Target, a transcriptional regulator from Gammaproteobacteria: MRAPAIYSPKQLANHLKLIRQKHALTQSELAAKVGIKQATISNFENNPDKSTLKTFFKLVQALELSLVLYEKNDIVDDVGNSKQKRSDW

Starting binder, an 87-residue minibinder: GEEEEEEEEEEELEEFERVAREYLEDVRRANEQQLNYFRENVASGSIVFKSPEEEREFERNLREAGRELMREAREKVRRRRAALLAQ

Predicted starting complex, target first:
């Protein structure tokens, strides 16, 4: 299953919460892994607009994720076929 | 001439509307993909919520984030259309 495209901080936070739960981690357990307070993770998950990139990248590392940025016109079809490059018609 | 200028303005507006439709479609697809990710992982047992109420609350939050994003996307299109028409 292809990871969803993320367009907002709320979508990002919701997706990271899903991944934390997939790892069977509580907020407290994840906080302990990254050396921050549980409240910081709770705030990230519930109010990401007020959170920092520093917190975000700590979560990325702790959840064993990688950040990849795709340009819109380089998207490849997820069914094993290359989507043709967007024509500049 | 005046006829040539009208044709260029019509072409510019048509291109704007095409790009705007593609943008809004991309936002809609991203919202759909996030809900599908949620649903698939719940159905498979990869994600288990503490209670049915917590699962419903999470789904509401996903849908609200998607609606908020769509409202922001439509507002962006509206502002850019106004700017195009003002030049």
């Amino acid at each position: 299953m292809r990871a969803p495209a993320i367009y907002s901080p709320k979508q990002l936070a919701n997706h990271l919460k899903l991944i934390r739960q997939k790892h069977a981690l509580t907020q407290s357990e994840l906080a302990a892994k990254v050396g921050i307070k549980q409240a910081t993770i709770s705030n990230f998950e519930n109010n990401p607009d007020k959170s920092t990139l520093k917190t975000f990248f700590k979560l990325v590392q702790a959840l064993e994720l990688s950040l990849v940025l795709y340009e819109k016109n380089d998207i490849v079809d997820d069914v094993g076929n290359s989507k043709q490059k967007r024509s500049d018609w | 001439g005046e006829e040539e200028e009208e044709e260029e303005e019509e072409e510019e507006l048509e291109e704007f509307e095409r790009v705007a439709r593609e943008y809004l479609e991309d936002v809609r697809r991203a919202n759909e993909q996030q809900l599908n990710y949620f649903r698939e992982n719940v159905a498979s047992g990869s994600i288990v919520f503490k209670s049915p109420e917590e699962e419903r609350e999470f789904e509401r939050n996903l849908r609200e984030a998607g609606r908020e994003l769509m409202r922001e996307a439509r507002e962006k299109v509206r502002r850019r259309r106004a700017a195009l028409l003002a030049q």

The site runs from the target's N-terminal loop, including P4, A5 and Y7, along a helix bearing Q11, N14, H15, L18, Q21 and K22. The binder covers it with two helices and their connecting loop. All structures and binding outcomes here are computed, not measured. Each candidate is compared with the parent, the best design so far, and mutation positions refer to the binder.

The first candidate combines Y to R at position 37, F to Q at position 49 and F to L at position 58. With these installed, the binder is predicted to be about equivalent to the parent, which stays. The original rings touch target M1, H15 and L18 (position 37), Q21 (49), and N14, K17 and L18 (58). The candidate cannot be placed reliably, so the tie is weak evidence that they are dispensable.

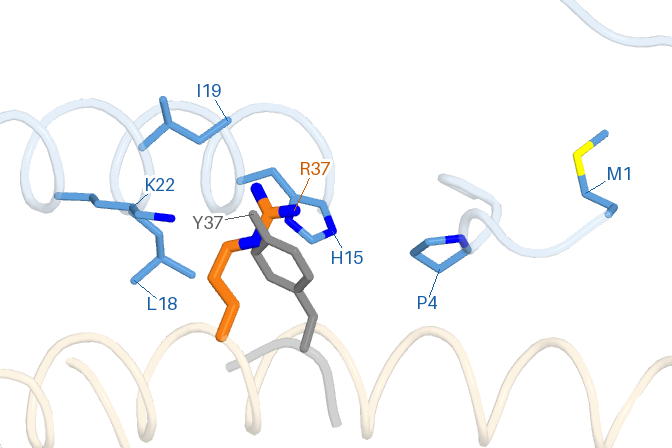
Y to R at position 37 near target H15 and L18, with the old side chain gray, the new one orange and target residues blue. The close-ups each come from a single predicted structure, whose polar contacts are dashed; the discussion ignores those that don't recur across predictions.

With Y to W at position 37, the predicted hold on the target is neither firmer nor looser. The larger ring keeps target M1, H15 and L18 and adds P4 and I19. Binder Q34 loses its hydrogen bond to the target's Q11 backbone, possibly offsetting the added packing.

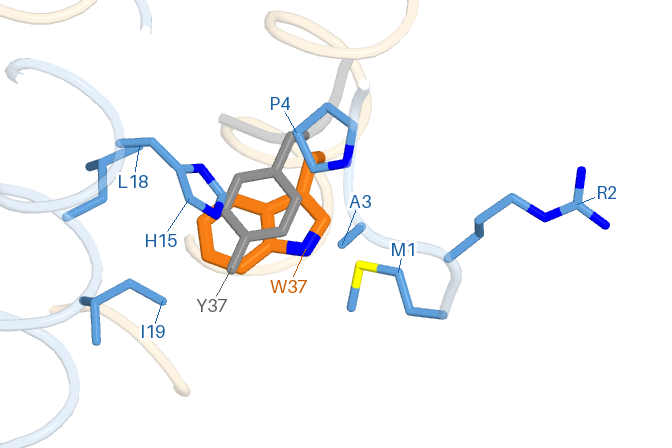
Y to W at position 37, with target M1, P4, H15, L18 and I19.

Given F to D at position 58, the binder is expected to bind less readily. No dependable pose emerges, but a short carboxylate is probably a poor substitute for a ring lying against target N14, K17 and L18.

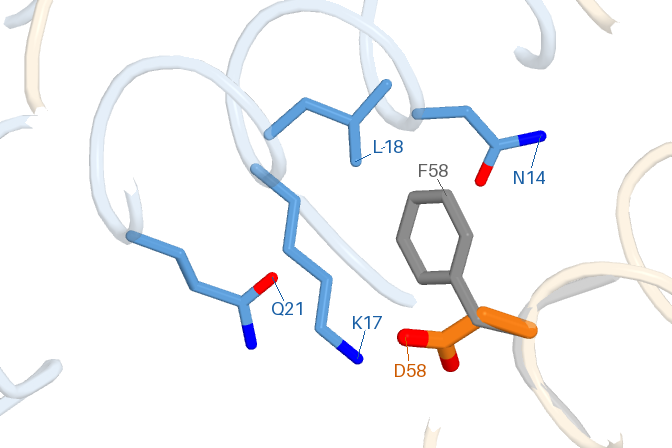
F to D at position 58, overlaid on the earlier pose, with target N14, K17, L18 and Q21.

The candidate with F to Y at position 49 is predicted to bind far more strongly and becomes the parent. This loop residue still packs against target Q21 and now hydrogen-bonds to it, suggesting that the hydroxyl suits the neighbouring amide. Binder Q34 also gains a hydrogen bond to target H15, and binder V27 and N41 settle against target Y7 and K22 respectively.

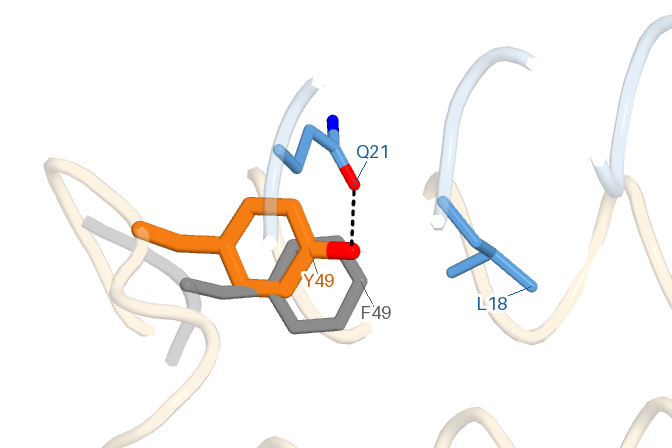
F to Y at position 49, with target L18 and Q21.

Q to F at position 33 yields an equivalent binder in the prediction and is set aside. The ring extends the existing contact with target P4 to M1 and H15, while packing on target K10 and K22 recedes elsewhere.

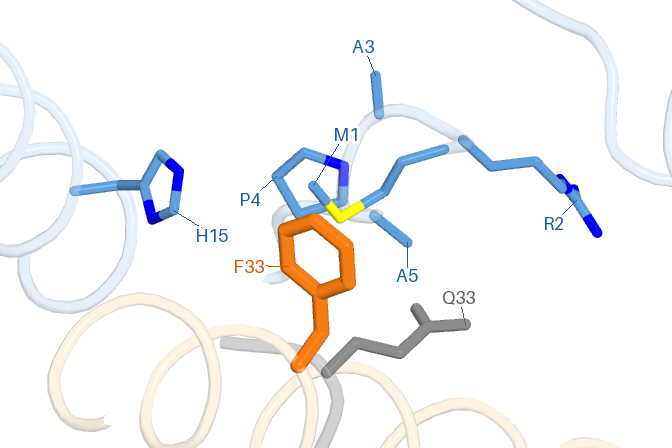
Q to F at position 33, with target M1, P4 and H15.

After V to T at position 19, the modelled grip is about the same. Valine has no consistent partner, whereas threonine touches target S87 and hydrogen-bonds to W89. These contacts at the target's C-terminus appear to add little.

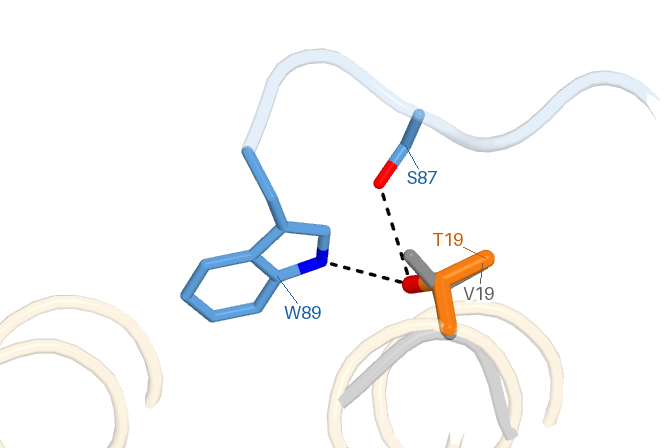
V to T at position 19, the old binder overlaid on the new pose, with target S87 and W89.

With F to L at position 16, the binder is expected to bind as before. Neither side chain makes lasting contact with the target, which fits the result.

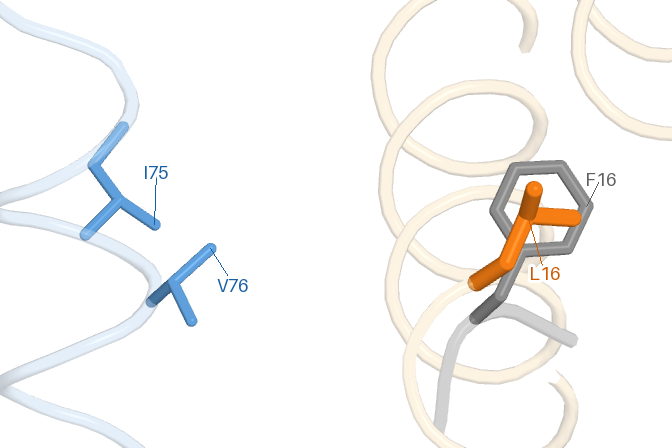
F to L at position 16, with target I75 and V76.

The candidate carrying Q to M at position 34 is predicted to bind far less strongly. Glutamine, on the first helix, hydrogen-bonds to target H15 and the Q11 backbone. Methionine packs against P4, Q11 and H15 but replaces neither bond, so this spot seems to need a polar group.

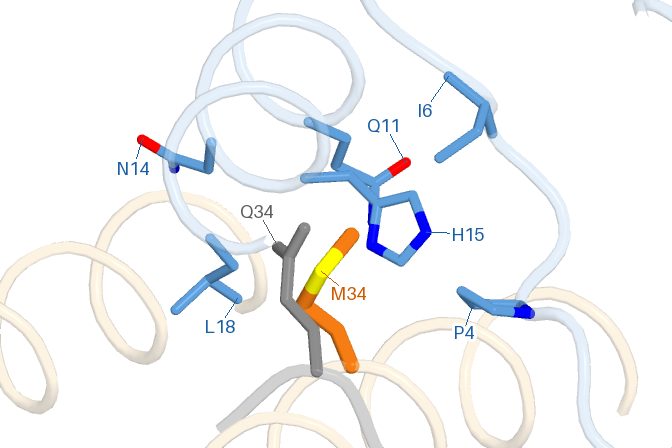
Q to M at position 34, with target P4, Q11 and H15.

Y to H at position 23 gives a binder computed to match the parent. Tyrosine has no regular contact in this parent, and histidine finds a hydrogen bond to target K72. Binder S46 meanwhile slips off target K22, and the parent stands.

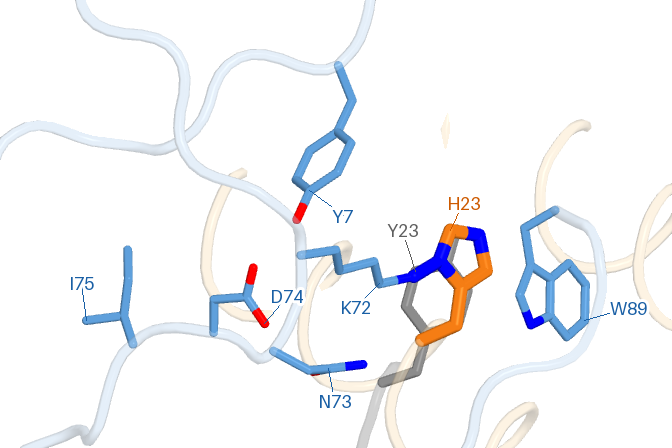
Y to H at position 23, with target Y7, K72 and W89.

Next come A to S at position 30, Q to F at position 33 and F to W at position 58. The predicted hold is firmer, and all three pass into the parent. Serine stays against target Y7 and adds hydrogen bonds to Q11 and the A5 backbone. Binder F33 covers target P4 and H15, while W58 keeps N14 and K17 but leaves L18. Binder Y23 and D26 reach target Y7, and binder E68 loses its salt bridge to target K10. The serine's bonds are a plausible contributor, but the gain belongs to the set, and F33 alone makes no clear difference.

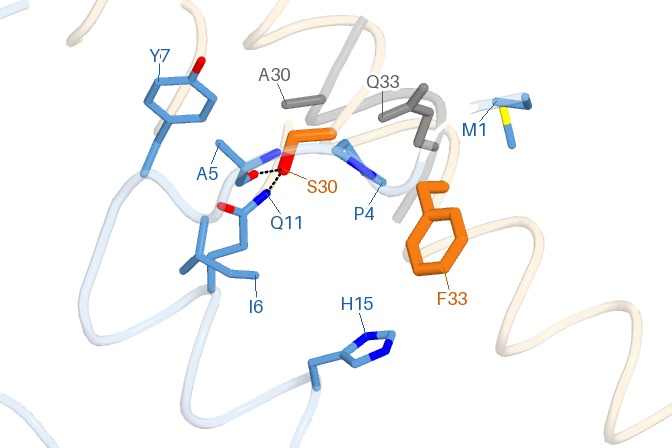
A to S at position 30 and Q to F at position 33, with target P4, A5, Y7, Q11 and H15.

Following Y to F at position 23, predicted binding is essentially unchanged, and tyrosine stays. The ring, which in this parent rests on target Y7 and W89, keeps both and adds D74. The hydroxyl therefore seems optional.

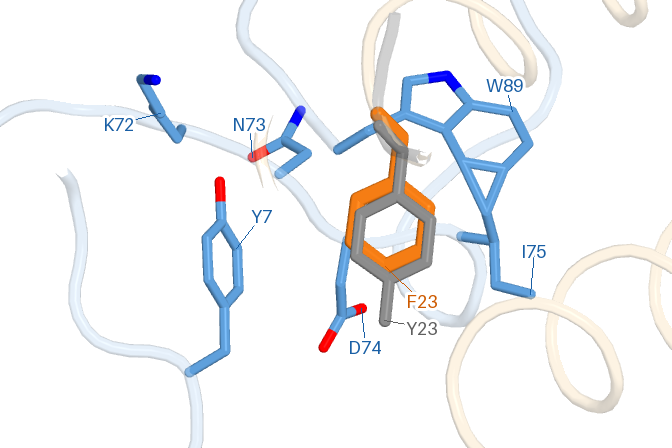
Y to F at position 23, with target Y7, D74 and W89.

Another candidate joins E to Q at position 22, F to I at position 38 and S to T at position 46. It is expected to bind far less strongly. Positions 22 and 46 graze the target at most, and isoleucine still meets target L18 as phenylalanine does. However, binder Q34 loses its packing and hydrogen bond with target H15, and binder D26 leaves target Y7. That disturbance may explain the drop, though no single mutation can be blamed.

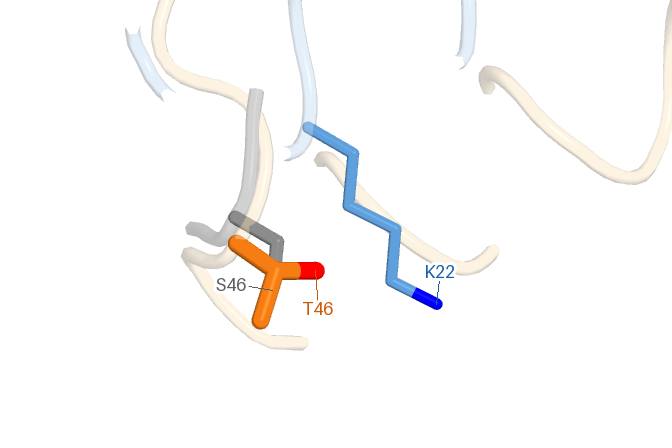
S to T at position 46, with target K22.

With Y to D at position 37 installed, the binder is predicted to be far inferior. Tyrosine covers target H15, L18 and I19, and the candidate's placement is uncertain. Since tryptophan is tolerated here, and arginine perhaps is, aspartate may be too short or wrongly charged for this largely nonpolar patch.

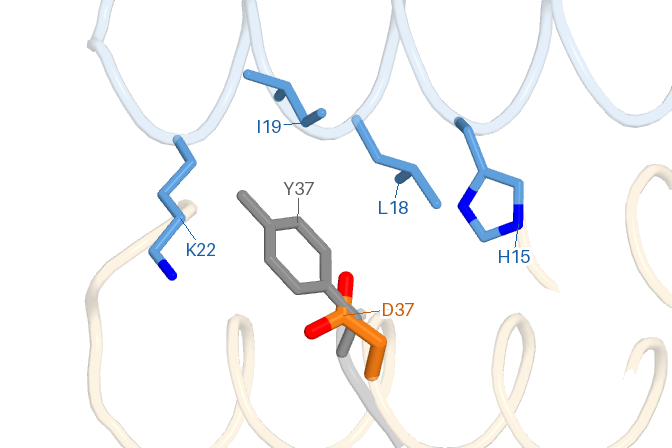
Y to D at position 37, with target H15, L18 and I19.

L to H at position 62 leaves the modelled hold far looser. Leucine, on the second helix, packs against target N14 and L18, whereas histidine retains only L18. Hydrogen bonds from binder Q34 to target H15 and from binder K76 to the target's W89 backbone also disappear. A flat, polar ring apparently fits poorly here.

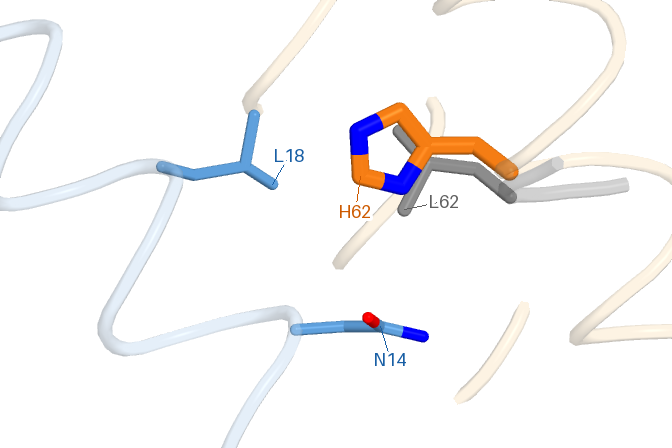
L to H at position 62, with target N14 and L18.

Given I to L at position 47, A to Y at position 65 and V to I at position 77, the binder is expected to bind far less readily. In the parent, I47 sits on target L18, Q21 and K22, A65 brushes K10 and N14, and V77 meets W89. Tyrosine could crowd the interface, but without a trustworthy pose or separate tests the cause remains open.

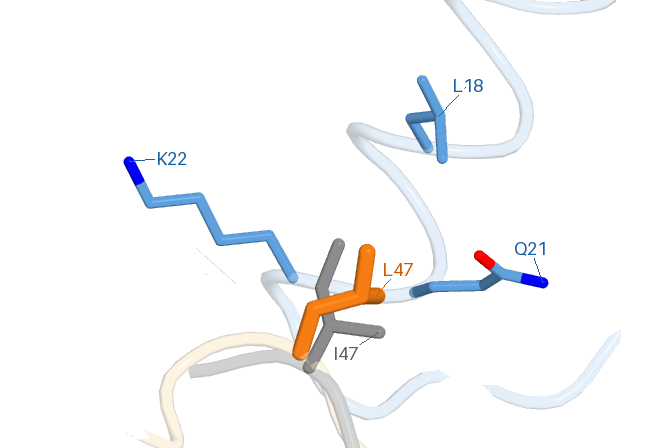
I to L at position 47, overlaid on the earlier pose, with target L18, Q21 and K22.

The candidate with S to F at position 30 is predicted to bind less strongly. The ring packs against target P4, A5, I6 and Q11 but gives up serine's hydrogen bonds and its contact with Y7. Even a new salt bridge from binder D26 to target R2 does not compensate, suggesting that a small residue fits better.

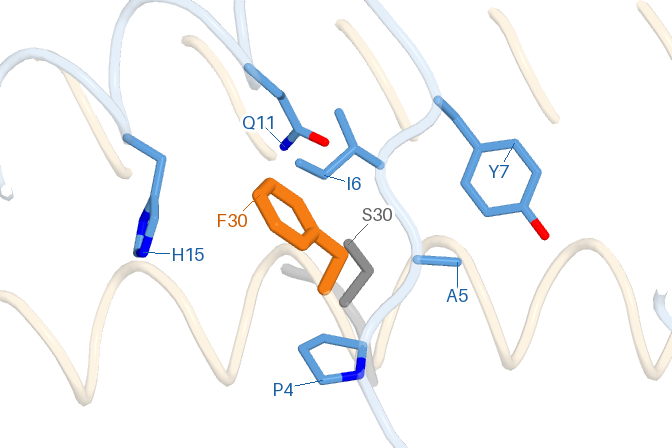
S to F at position 30, with target P4, A5, I6, Y7 and Q11.

N to E at position 61 makes a superior binder in the prediction and is carried forward. Neither residue contacts the target consistently. Binder Q34 and W58 gain packing on target L18, while binder N31 loses its hydrogen bond to target Q11 and binder R29 approaches the like-charged target R2. The effect may be indirect, and the contacts do not clearly explain it.

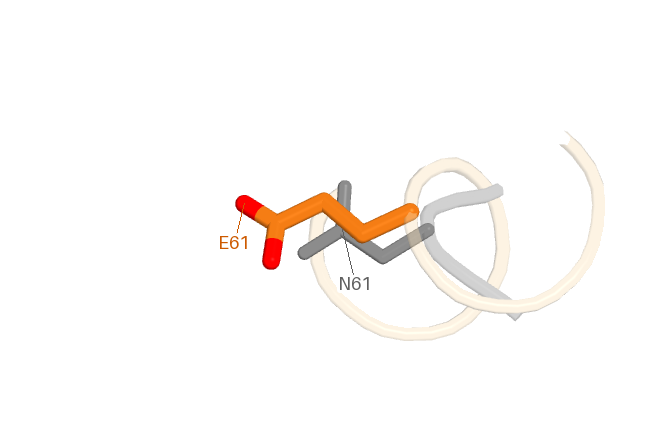
N to E at position 61, with no target residue close enough to draw.

This last candidate is the best overall, with a confidently modelled interface and far better predicted binding than the start. It carries serine at position 30, phenylalanine at 33, tyrosine at 49, tryptophan at 58 and glutamate at 61.

Final binder: GEEEEEEEEEEELEEFERVAREYLEDVRRSNEFQLNYFRENVASGSIVYKSPEEEREWERELREAGRELMREAREKVRRRRAALLAQ

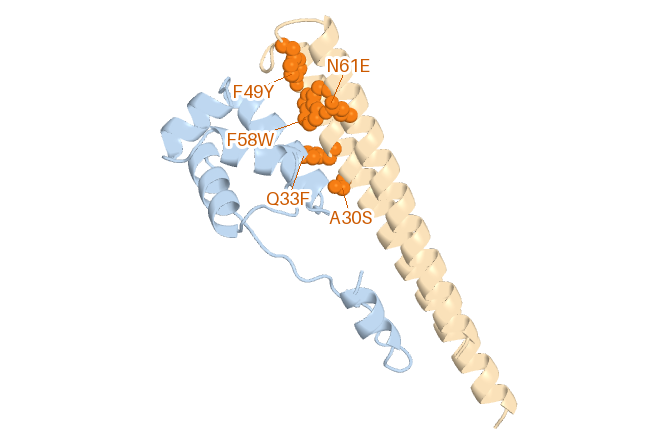
The final complex, target pale blue and binder pale orange, with side chains that differ from the start as orange spheres.

Against this target, the predictions favor nonpolar packing around its L18, supported by well-placed hydrogen bonds. On the binder, that means an aromatic at position 37 over target H15, L18 and I19, a large hydrophobic residue at 58, and leucine at 62. The clearest polar preferences are glutamine at 34, bonding to target H15 and the Q11 backbone, and tyrosine at 49, bonding to target Q21. Position 30 favors a small side chain, with serine able to reach target Q11 and the A5 backbone. Glutamate is favored at 61 for uncertain reasons.

The predictions disfavor aspartate at 37 or 58, methionine at 34, histidine at 62 and phenylalanine at 30. Binder F38 and I47 are prudent to keep, although neither is tested alone. Positions 16, 19 and 23 tolerate the mutations tried, even though all three touch target W89 in the final model, and extra contacts alone do not reliably improve predicted binding.